# A nanobody against a bacterial Amphi-Trp domain-containing protein

The surface this nanobody covers is a meeting place of helices, strands and loops on a bacterial Amphi-Trp domain-containing protein. One face of a helix near the N-terminus runs beside a cluster of aromatic and aliphatic side chains, with charged residues around the edge. All structures here are computed, so every effect on binding is a prediction and none is a measurement.

Target sequence: MTPERWETIKQSVKKQFKVEEEGAEDLLVETGEGSVKQGEAEFVIFESPLGRLKLQLQKKPKLEEKKFHYSHQQGKGARVEYKFSEDEIVLTFKAYKWDDAQDEWKEMDADKFSNF

Starting nanobody sequence: EVQLVESGGGVVQPGGSLRLSCAASGSTVSDNIMAWYRQAPGKQRELVALIILDLPFNSADSVKGRFTISRVNAKDTVYLQMNSLRPEDTALYYCYMRRYAGGRTGDYWGQGTLVTVSS

Structure prediction before any mutation:
Amino acid sequence: MTPERWETIKQSVKKQFKVEEEGAEDLLVETGEGSVKQGEAEFVIFESPLGRLKLQLQKKPKLEEKKFHYSHQQGKGARVEYKFSEDEIVLTFKAYKWDDAQDEWKEMDADKFSNF
Amino acid sequence: EVQLVESGGGVVQPGGSLRLSCAASGSTVSDNIMAWYRQAPGKQRELVALIILDLPFNSADSVKGRFTISRVNAKDTVYLQMNSLRPEDTALYYCYMRRYAGGRTGDYWGQGTLVTVSS
């Protein structure tokens, strides 16, 4: 997925469907020390013949290194540090359909879009 | 005038495969929404698969992983690959196009192709 292709998709959706919402959002992951921002995403939510769909372009810095840090004071345990690229971004396309029965977004065809 | 012509339907045993084709004339398929719908006797027409530009979607869990929509722009043709067919897949299958041209949208339907999955 390229930024240019994503913009084309967004504009096509806006022309052909009723868009309920579009914007940007933070991608958060829960850790033992709280939520950590993993990256950012752009999204569009619209009504379709398939139901309510959410398309998302995730923008995450490439993970370069996972480090374990050991405390030398008082034999304290290790902590984990993640090192992300400052200038390399991984783009991932995701699609979701709203599941009325469970009141949640369900990812659609996860493996089909992994190489998009 | 936009016309959609389906083909590839027929009778197949459970577990078999079929590939449906939809040939478009009077419009390209590349910049339009293309879809397959099906309608079993006595039931409402339901969406099976949808493609927006190059984004393929499957409509329901019952067809997930079994049906794949694709498009060949050079042929102005859309396909539905149907694998692991079940008797409940028996229906009339319709090609659908939503065309955006000249600031307006239009909906176009084919006449349908019959798929029968018999045990």

Residues are numbered sequentially along each chain, without an antibody numbering scheme. Every swap is in the nanobody, and each variant is built from and compared with the parent sequence, meaning the best design up to that point.

## CDR1 and the end of the target helix

The first variant carries Ile33Gln in CDR1, and predicted binding is greatly improved. The starting nanobody has no reliable placement on the target, so there are no old contacts to compare. Gln33 hydrogen-bonds to the backbone of target Gln16 and lies against target Phe17 and Pro49. Glutamine can offer an amide to an exposed backbone while resting its methylenes on nonpolar neighbors, which may be what fixes the orientation. This variant becomes the parent sequence.

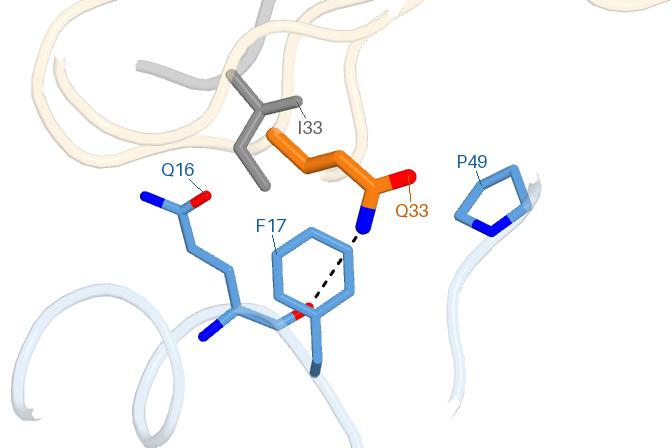
Ile33Gln beside target Gln16, Phe17 and Pro49, with the old side chain gray, the new one orange and target residues blue, as in all close-ups. Each close-up shows one of several predicted models, with close polar atoms joined by dashes; the text goes by what most predictions agree on, which may be fewer bonds.

Asp31Glu/Tyr100Lys changes CDR1 and CDR3 together, and the predicted effect is positive. Asp31 forms a salt bridge with target Lys15; the longer Glu31 keeps it and also packs against that lysine. Tyr100 only grazes target Lys15, while Lys100 brushes the stretch from Lys15 to Lys18. Both differences are modest, and this variant cannot separate them. Both swaps enter the parent sequence.

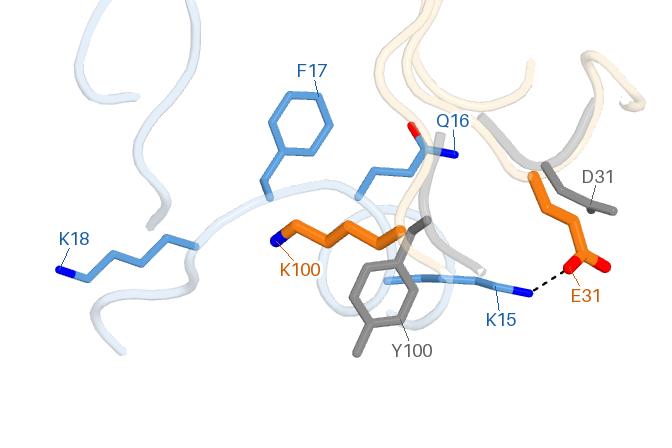
Asp31Glu/Tyr100Lys with target Lys15, Gln16, Phe17 and Lys18.

## CDR2 along the helix and the hydrophobic cluster

With Leu53Asn alone, predicted binding is sharply reduced. Binder Leu53 rests on Thr8 and Ile9 of the target helix, and with asparagine there the complex has no dependable pose. In this background, a shorter, polar side chain apparently fails to make up for the lost nonpolar contact. The parent keeps its leucine.

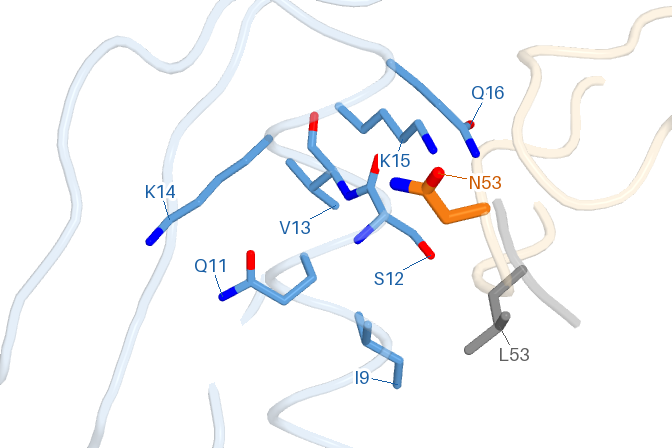
Leu53Asn overlaid on the parent's pose, near target Ile9, Ser12, Val13 and Gln16.

Ser30Leu/Leu53Asn has a strongly negative predicted effect. In the parent, binder Ser30 just reaches target Gln16 and Leu53 covers target Thr8 and Ile9; the variant cannot be placed with confidence. Leu53Asn does this much by itself, so we learn only that leucine at position 30 does not compensate.

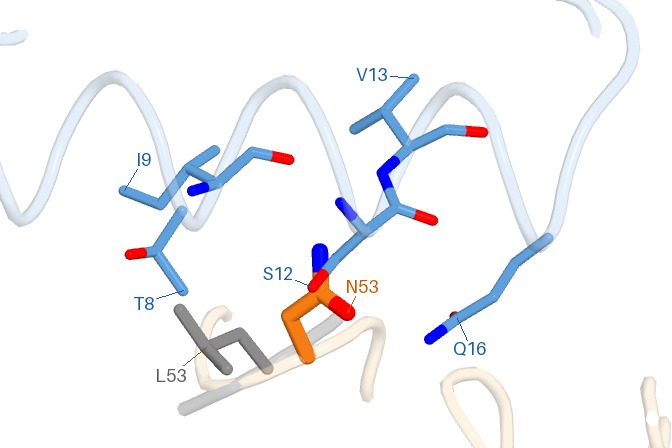
Leu53Asn on the parent's pose, with target Thr8, Ile9, Ser12, Val13 and Gln16.

For Ile51Val/Leu55Glu, predicted binding is much reduced. Binder Ile51 has only a glancing contact with target Gln16, but binder Leu55 sits among target Ile9, Phe93, Phe113 and Phe116. A carboxylate there would give up its water without finding a charged partner. That makes Leu55Glu the likelier reason the pose dissolves, although the valine is not tested separately.

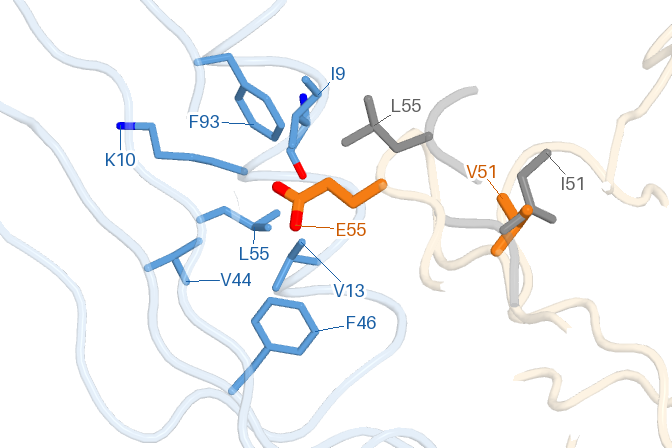
Ile51Val/Leu55Glu superposed on the parent's pose, with target Ile9, Val13, Phe46, Leu55 and Phe93.

Next comes Leu53Asn/Gly106Thr, whose predicted effect is strongly negative. Gly106, in CDR3, makes no consistent contact with the target, and threonine there does not offset the removal of Leu53 from target Thr8 and Ile9. As with the single swap, no trustworthy complex emerges.

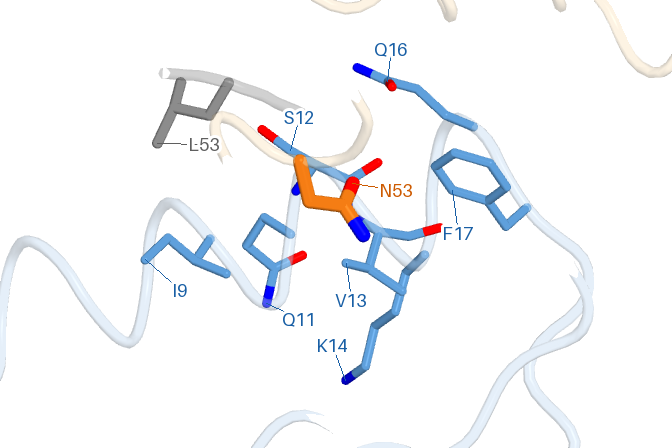
Leu53Asn laid over the parent's pose, near target Ile9, Ser12, Val13, Gln16 and Phe17.

Leu50Lys/Ile52Leu leaves predicted binding greatly reduced. Binder Leu50 leans on target Phe17 and the target's own Leu50, while binder Ile52 meets target Phe17 and Phe46. Lysine brings a charge to this greasy surface, and leucine moves the branch point of a side chain fitted against aromatic rings. Either could explain why the placement becomes uncertain.

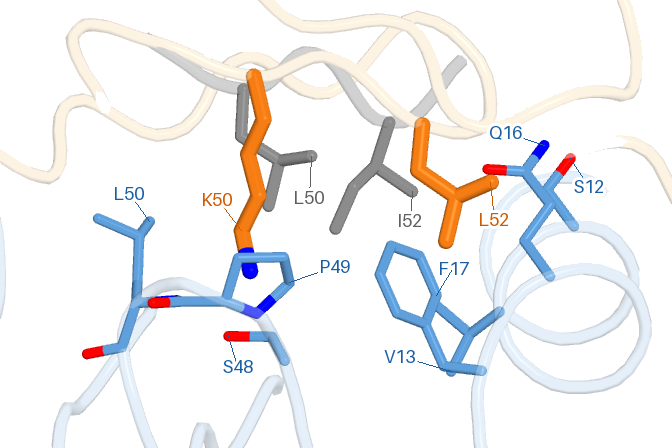
Leu50Lys/Ile52Leu on the parent's pose, with target Val13, Phe17, Pro49 and Leu50.

The predicted effect of Leu50Glu/Leu53Thr is also strongly negative. It takes one binder leucine off target Phe17 and Leu50 and another off target Thr8 and Ile9, and no convincing pose remains. Both signs of charge have now fared badly at binder position 50. That fits a preference for hydrocarbon, though each came with a second swap.

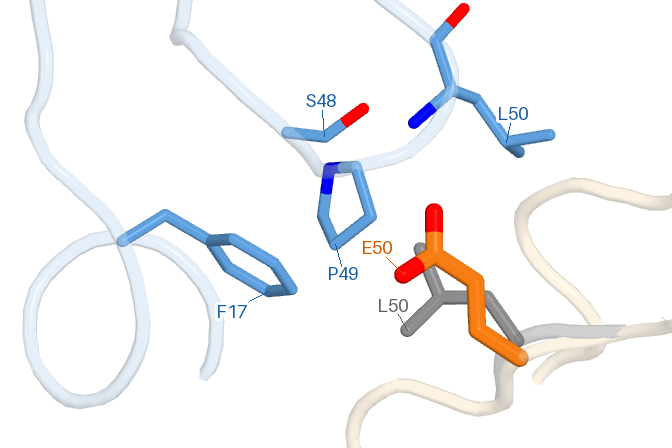
Leu50Glu overlaid on the parent's pose, beside target Phe17, Ser48, Pro49 and Leu50.

## Contacts along the helix, from Arg5 to Gln16

In the Gln33Arg/Asp54Leu variant, predicted binding is heavily reduced. The parent's Gln33 holds the backbone of target Gln16 and touches Phe17 and Pro49, while its Asp54 forms a salt bridge with target Arg5. Arginine is longer than glutamine and charged, and leucine cannot pair with a charge. Polar contacts at both ends of the helix are thus disturbed at once, and the nanobody loses its defined position.

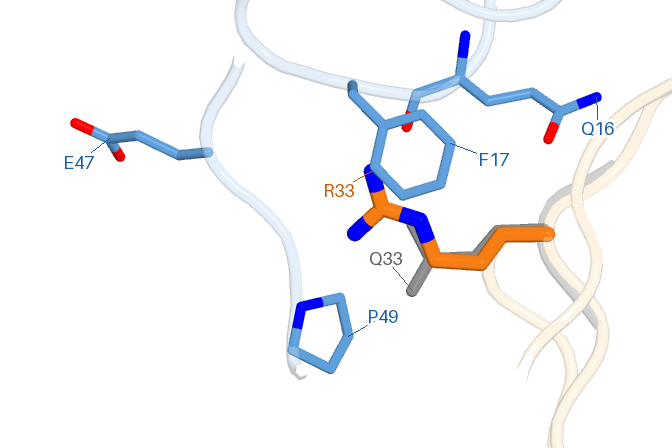
Gln33Arg on the parent's pose, with target Gln16, Phe17, Glu47 and Pro49.

Asp54Gly, a single swap, has a large negative predicted effect. Glycine removes the carboxylate that pairs with target Arg5, and the modeled complex is no longer reliable. The lost salt bridge is the simplest explanation, though glycine may also loosen the CDR2 loop.

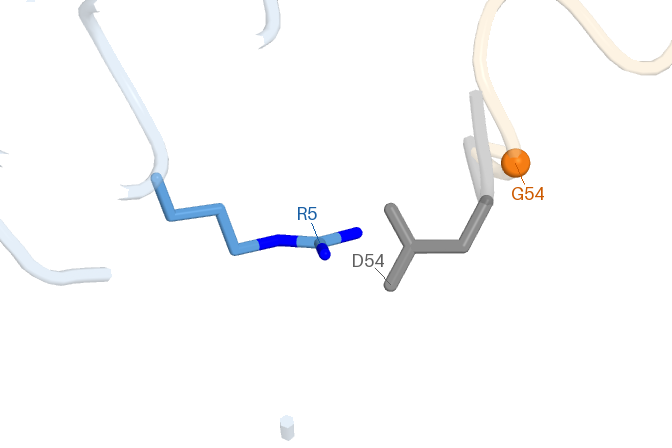
Asp54Gly and target Arg5.

Leu53Thr is then tried by itself, and predicted binding is severely reduced. Threonine is shorter than leucine and branches next to the backbone, so it probably cannot cover target Thr8 and Ile9 in the same way. The pose is again unresolved, which means this swap could account for the Leu50Glu/Leu53Thr result without any help from the glutamate.

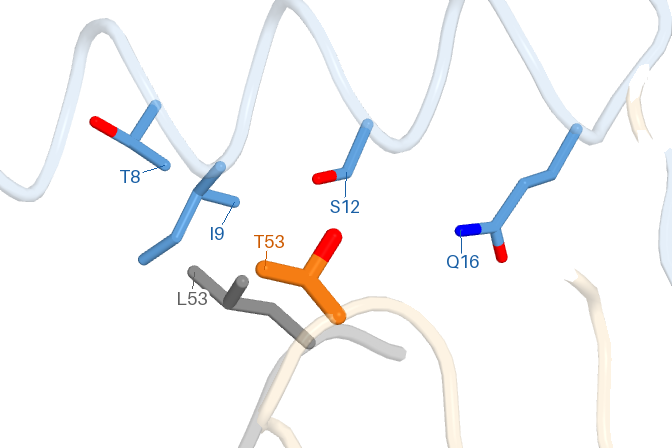
Leu53Thr superposed on the parent's pose, near target Thr8, Ile9, Ser12 and Gln16.

With Leu53Asn/Arg98Gln, predicted binding is greatly improved. Where Leu53 lay against target Thr8 and Ile9, Asn53 keeps the Ile9 contact and gains a hydrogen bond to target Ser12. In CDR3, Arg98 has no persistent target contact, and Gln98 only skims target Gln16.

Leu53Asn alone does very badly on this same parent, so Arg98Gln is what separates the two results, yet its faint contact does not explain why. Removing a positive charge near a helix that carries lysines may help, or CDR3 may settle differently. Arg98Gln is never tried alone, so we cannot say whether it needs the asparagine. Both swaps pass into the parent sequence.

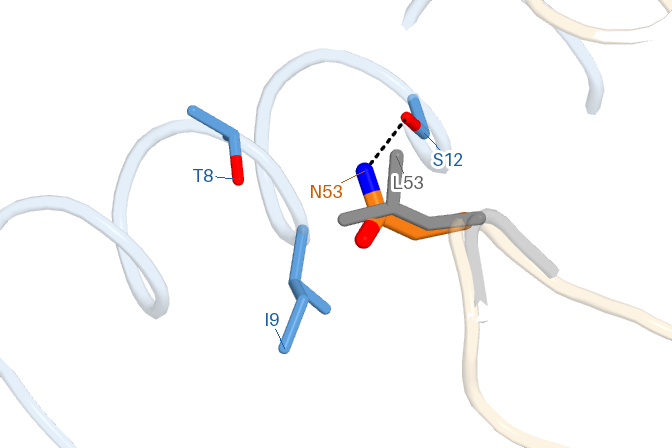
Leu53Asn with target Thr8, Ile9 and Ser12.

Glu31Asp restores the original residue, and predicted binding is essentially unchanged. Glu31 forms a salt bridge with target Lys15, and Asp31 both keeps it and lies against the lysine. A flexible lysine can presumably reach either acid. This hints that Tyr100Lys contributed to the earlier gain, although the background has since changed. The parent retains Glu31.

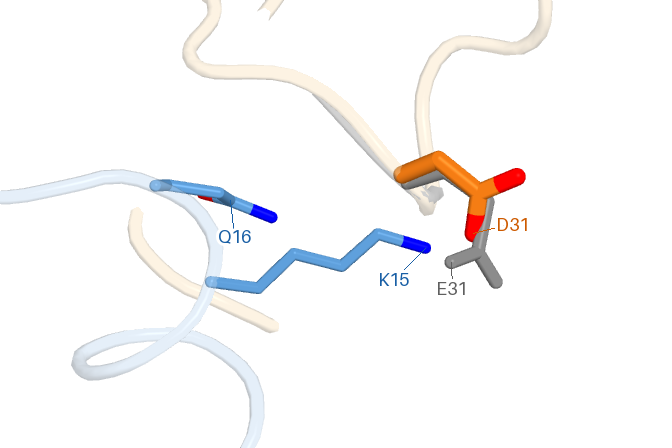
Glu31Asp beside target Lys15 and Gln16.

## The hydrophobic cluster and its rim

Leu55Met/Phe57Leu has a strongly negative predicted effect. Binder Leu55 nestles among target Ile9, Phe93, Phe113 and Phe116, and binder Phe57 lies against target Leu50, Ala95, Met108 and Phe113. Both replacements are hydrophobic, yet the complex loses its well-defined arrangement. Methionine is unbranched and more flexible, and leucine lacks the broad face of a ring, so shape appears to matter at one or both positions.

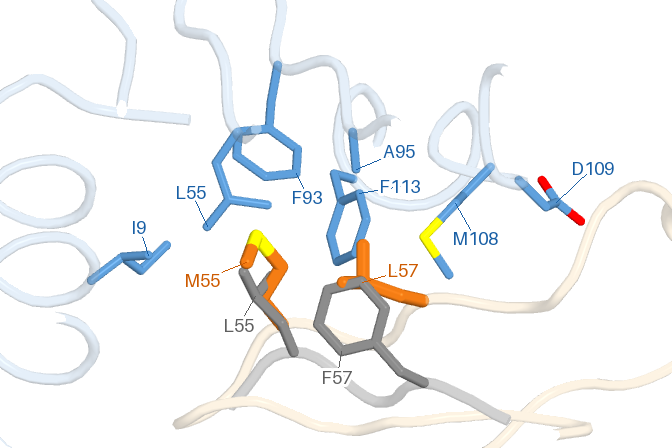
Leu55Met/Phe57Leu among target Ile9, Leu55, Phe93, Ala95, Met108 and Phe113.

Predicted binding is much reduced for Ser30Lys/Ser59Thr. The binder's serines are peripheral, Ser30 grazing target Gln16 and Ser59 grazing target Leu50, and such light contacts do not explain the loss of a credible pose. Lysine might be repelled by target Lys15, or threonine's methyl group might crowd the edge of the cluster, but both ideas are conjecture.

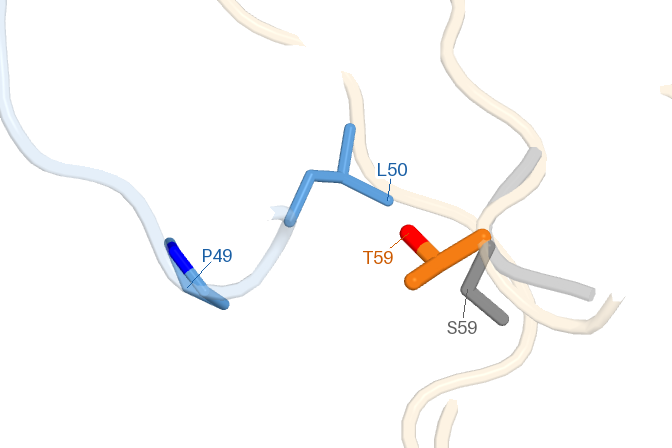
Ser59Thr laid over the parent's pose, next to target Pro49 and Leu50.

For Glu31His/Asn53Leu, the predicted effect is strongly negative. Histidine removes the acid that pairs with target Lys15, and leucine cannot make the hydrogen bond from Asn53 to target Ser12. The variant has no secure placement. Since earlier parents dock with Leu53, the missing acid is a reasonable suspect, but leucine may also behave differently now that Gln98 is present.

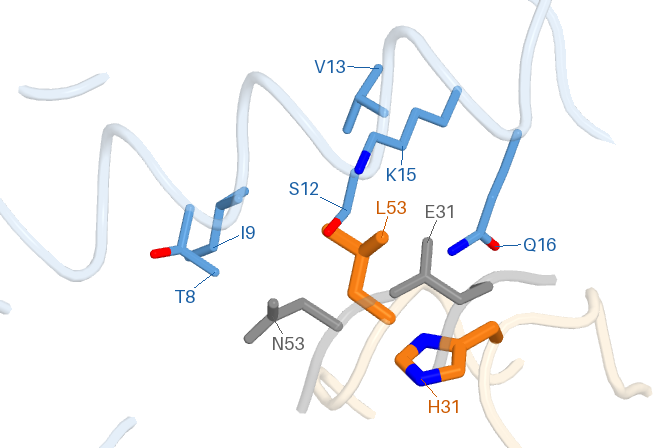
Glu31His/Asn53Leu with target Thr8, Ile9, Ser12, Lys15 and Gln16.

Phe57Tyr/Ser59Asp leaves predicted binding sharply reduced. Tyrosine adds a hydroxyl to the ring that sits against target Leu50, Ala95, Met108 and Phe113, and aspartate puts a charge where Ser59 brushes target Leu50. Both add polarity to a nonpolar neighborhood, which may be why the docking becomes unreliable.

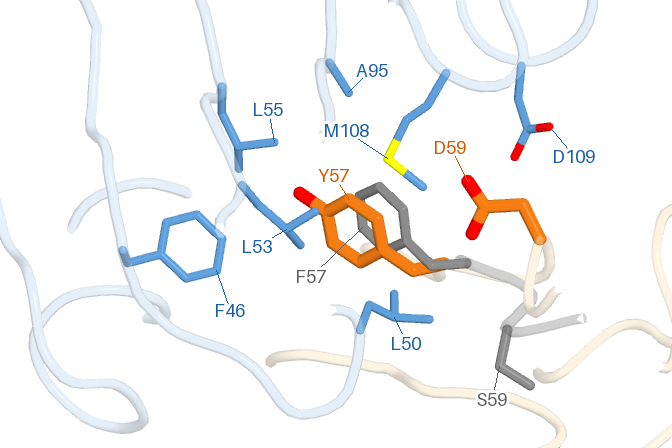
Phe57Tyr/Ser59Asp on the parent's pose, with target Phe46, Leu50, Leu55, Ala95 and Met108.

When the pairing is Phe57Tyr/Lys100Thr, the predicted effect is likewise large and negative. Binder Phe57 is seated in the hydrophobic cluster, whereas Lys100 only skirts target Lys15 to Lys18. Neither tyrosine variant yields a dependable complex, which points toward the shared hydroxyl as a problem of space or desolvation. Tyrosine is never tested alone, however, and losing Lys100 may contribute.

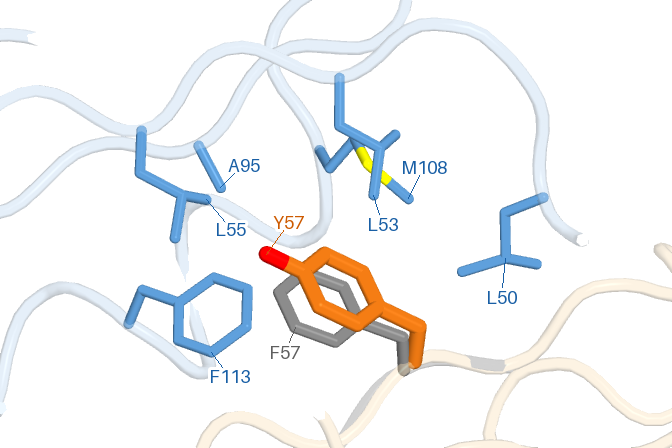
Phe57Tyr overlaid on the parent's pose, among target Leu50, Leu53, Leu55, Ala95, Met108 and Phe113.

With Asp54Pro, predicted binding is greatly reduced. The salt bridge to target Arg5 becomes impossible, and the pose is lost. Proline restricts the backbone where glycine frees it, yet both do badly, as does the variant with leucine here. What all of them lack is the carboxylate, making it the likeliest common cause.

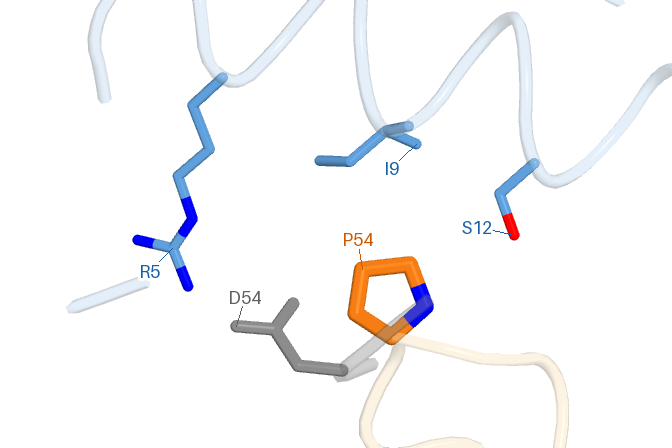
Asp54Pro near target Arg5, Ile9 and Ser12.

## The assembled interface

The best design overall is the parent sequence established by Leu53Asn/Arg98Gln. It differs from the start by Asp31Glu/Ile33Gln/Leu53Asn/Arg98Gln/Tyr100Lys, its predicted binding is greatly improved, and its interface is modeled with confidence.

Final nanobody sequence: EVQLVESGGGVVQPGGSLRLSCAASGSTVSENQMAWYRQAPGKQRELVALIINDLPFNSADSVKGRFTISRVNAKDTVYLQMNSLRPEDTALYYCYMQRKAGGRTGDYWGQGTLVTVSS

CDR2 supplies most of the contacts, with CDR1 holding the end of the helix. Two contacting binder residues are never varied: framework Leu47 rests against target Pro49 and Leu50, and the backbone of Pro56 hydrogen-bonds to target Lys112.

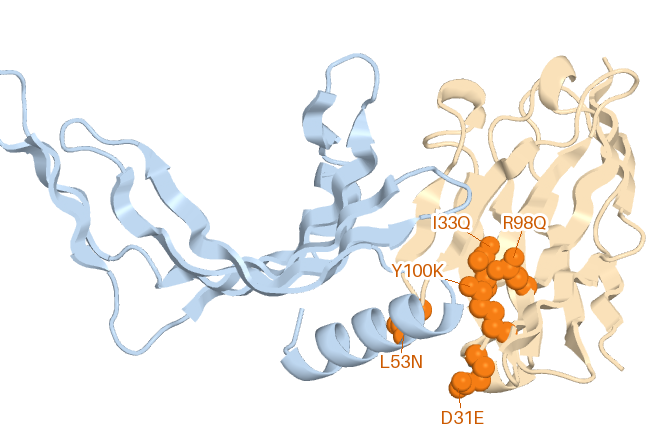
The whole final complex, with the target pale blue, the binder pale orange and side chains that differ from the start as orange spheres.

## What this target wants from a binder

The predictions favor a closely fitted hydrophobic center. Binder Leu50 and Ile52 cover target Phe17, binder Leu55 sits among target Ile9, Phe93, Phe113 and Phe116, and binder Phe57 spans target Leu50, Ala95, Met108 and Phe113. Charges, added hydroxyls and even conservative changes of shape all fare poorly here, although that evidence comes from paired swaps.

Along the helix, the predictions favor matched polar partners: aspartate at binder position 54 for target Arg5, either acid at 31 for target Lys15, and glutamine at 33 for the backbone of target Gln16. Asparagine at 53 reaches target Ser12, but is favored only together with glutamine at 98, so the two are best carried as a pair. Lysine at 100 is worth keeping, though its own contribution is unresolved.

The clearest things to avoid, because single swaps show them, are removing Asp54 and putting asparagine or threonine at 53 while Arg98 remains. Variants that alter the serines at 30 and 59 also do badly, so a light contact is no assurance that a position is free to change.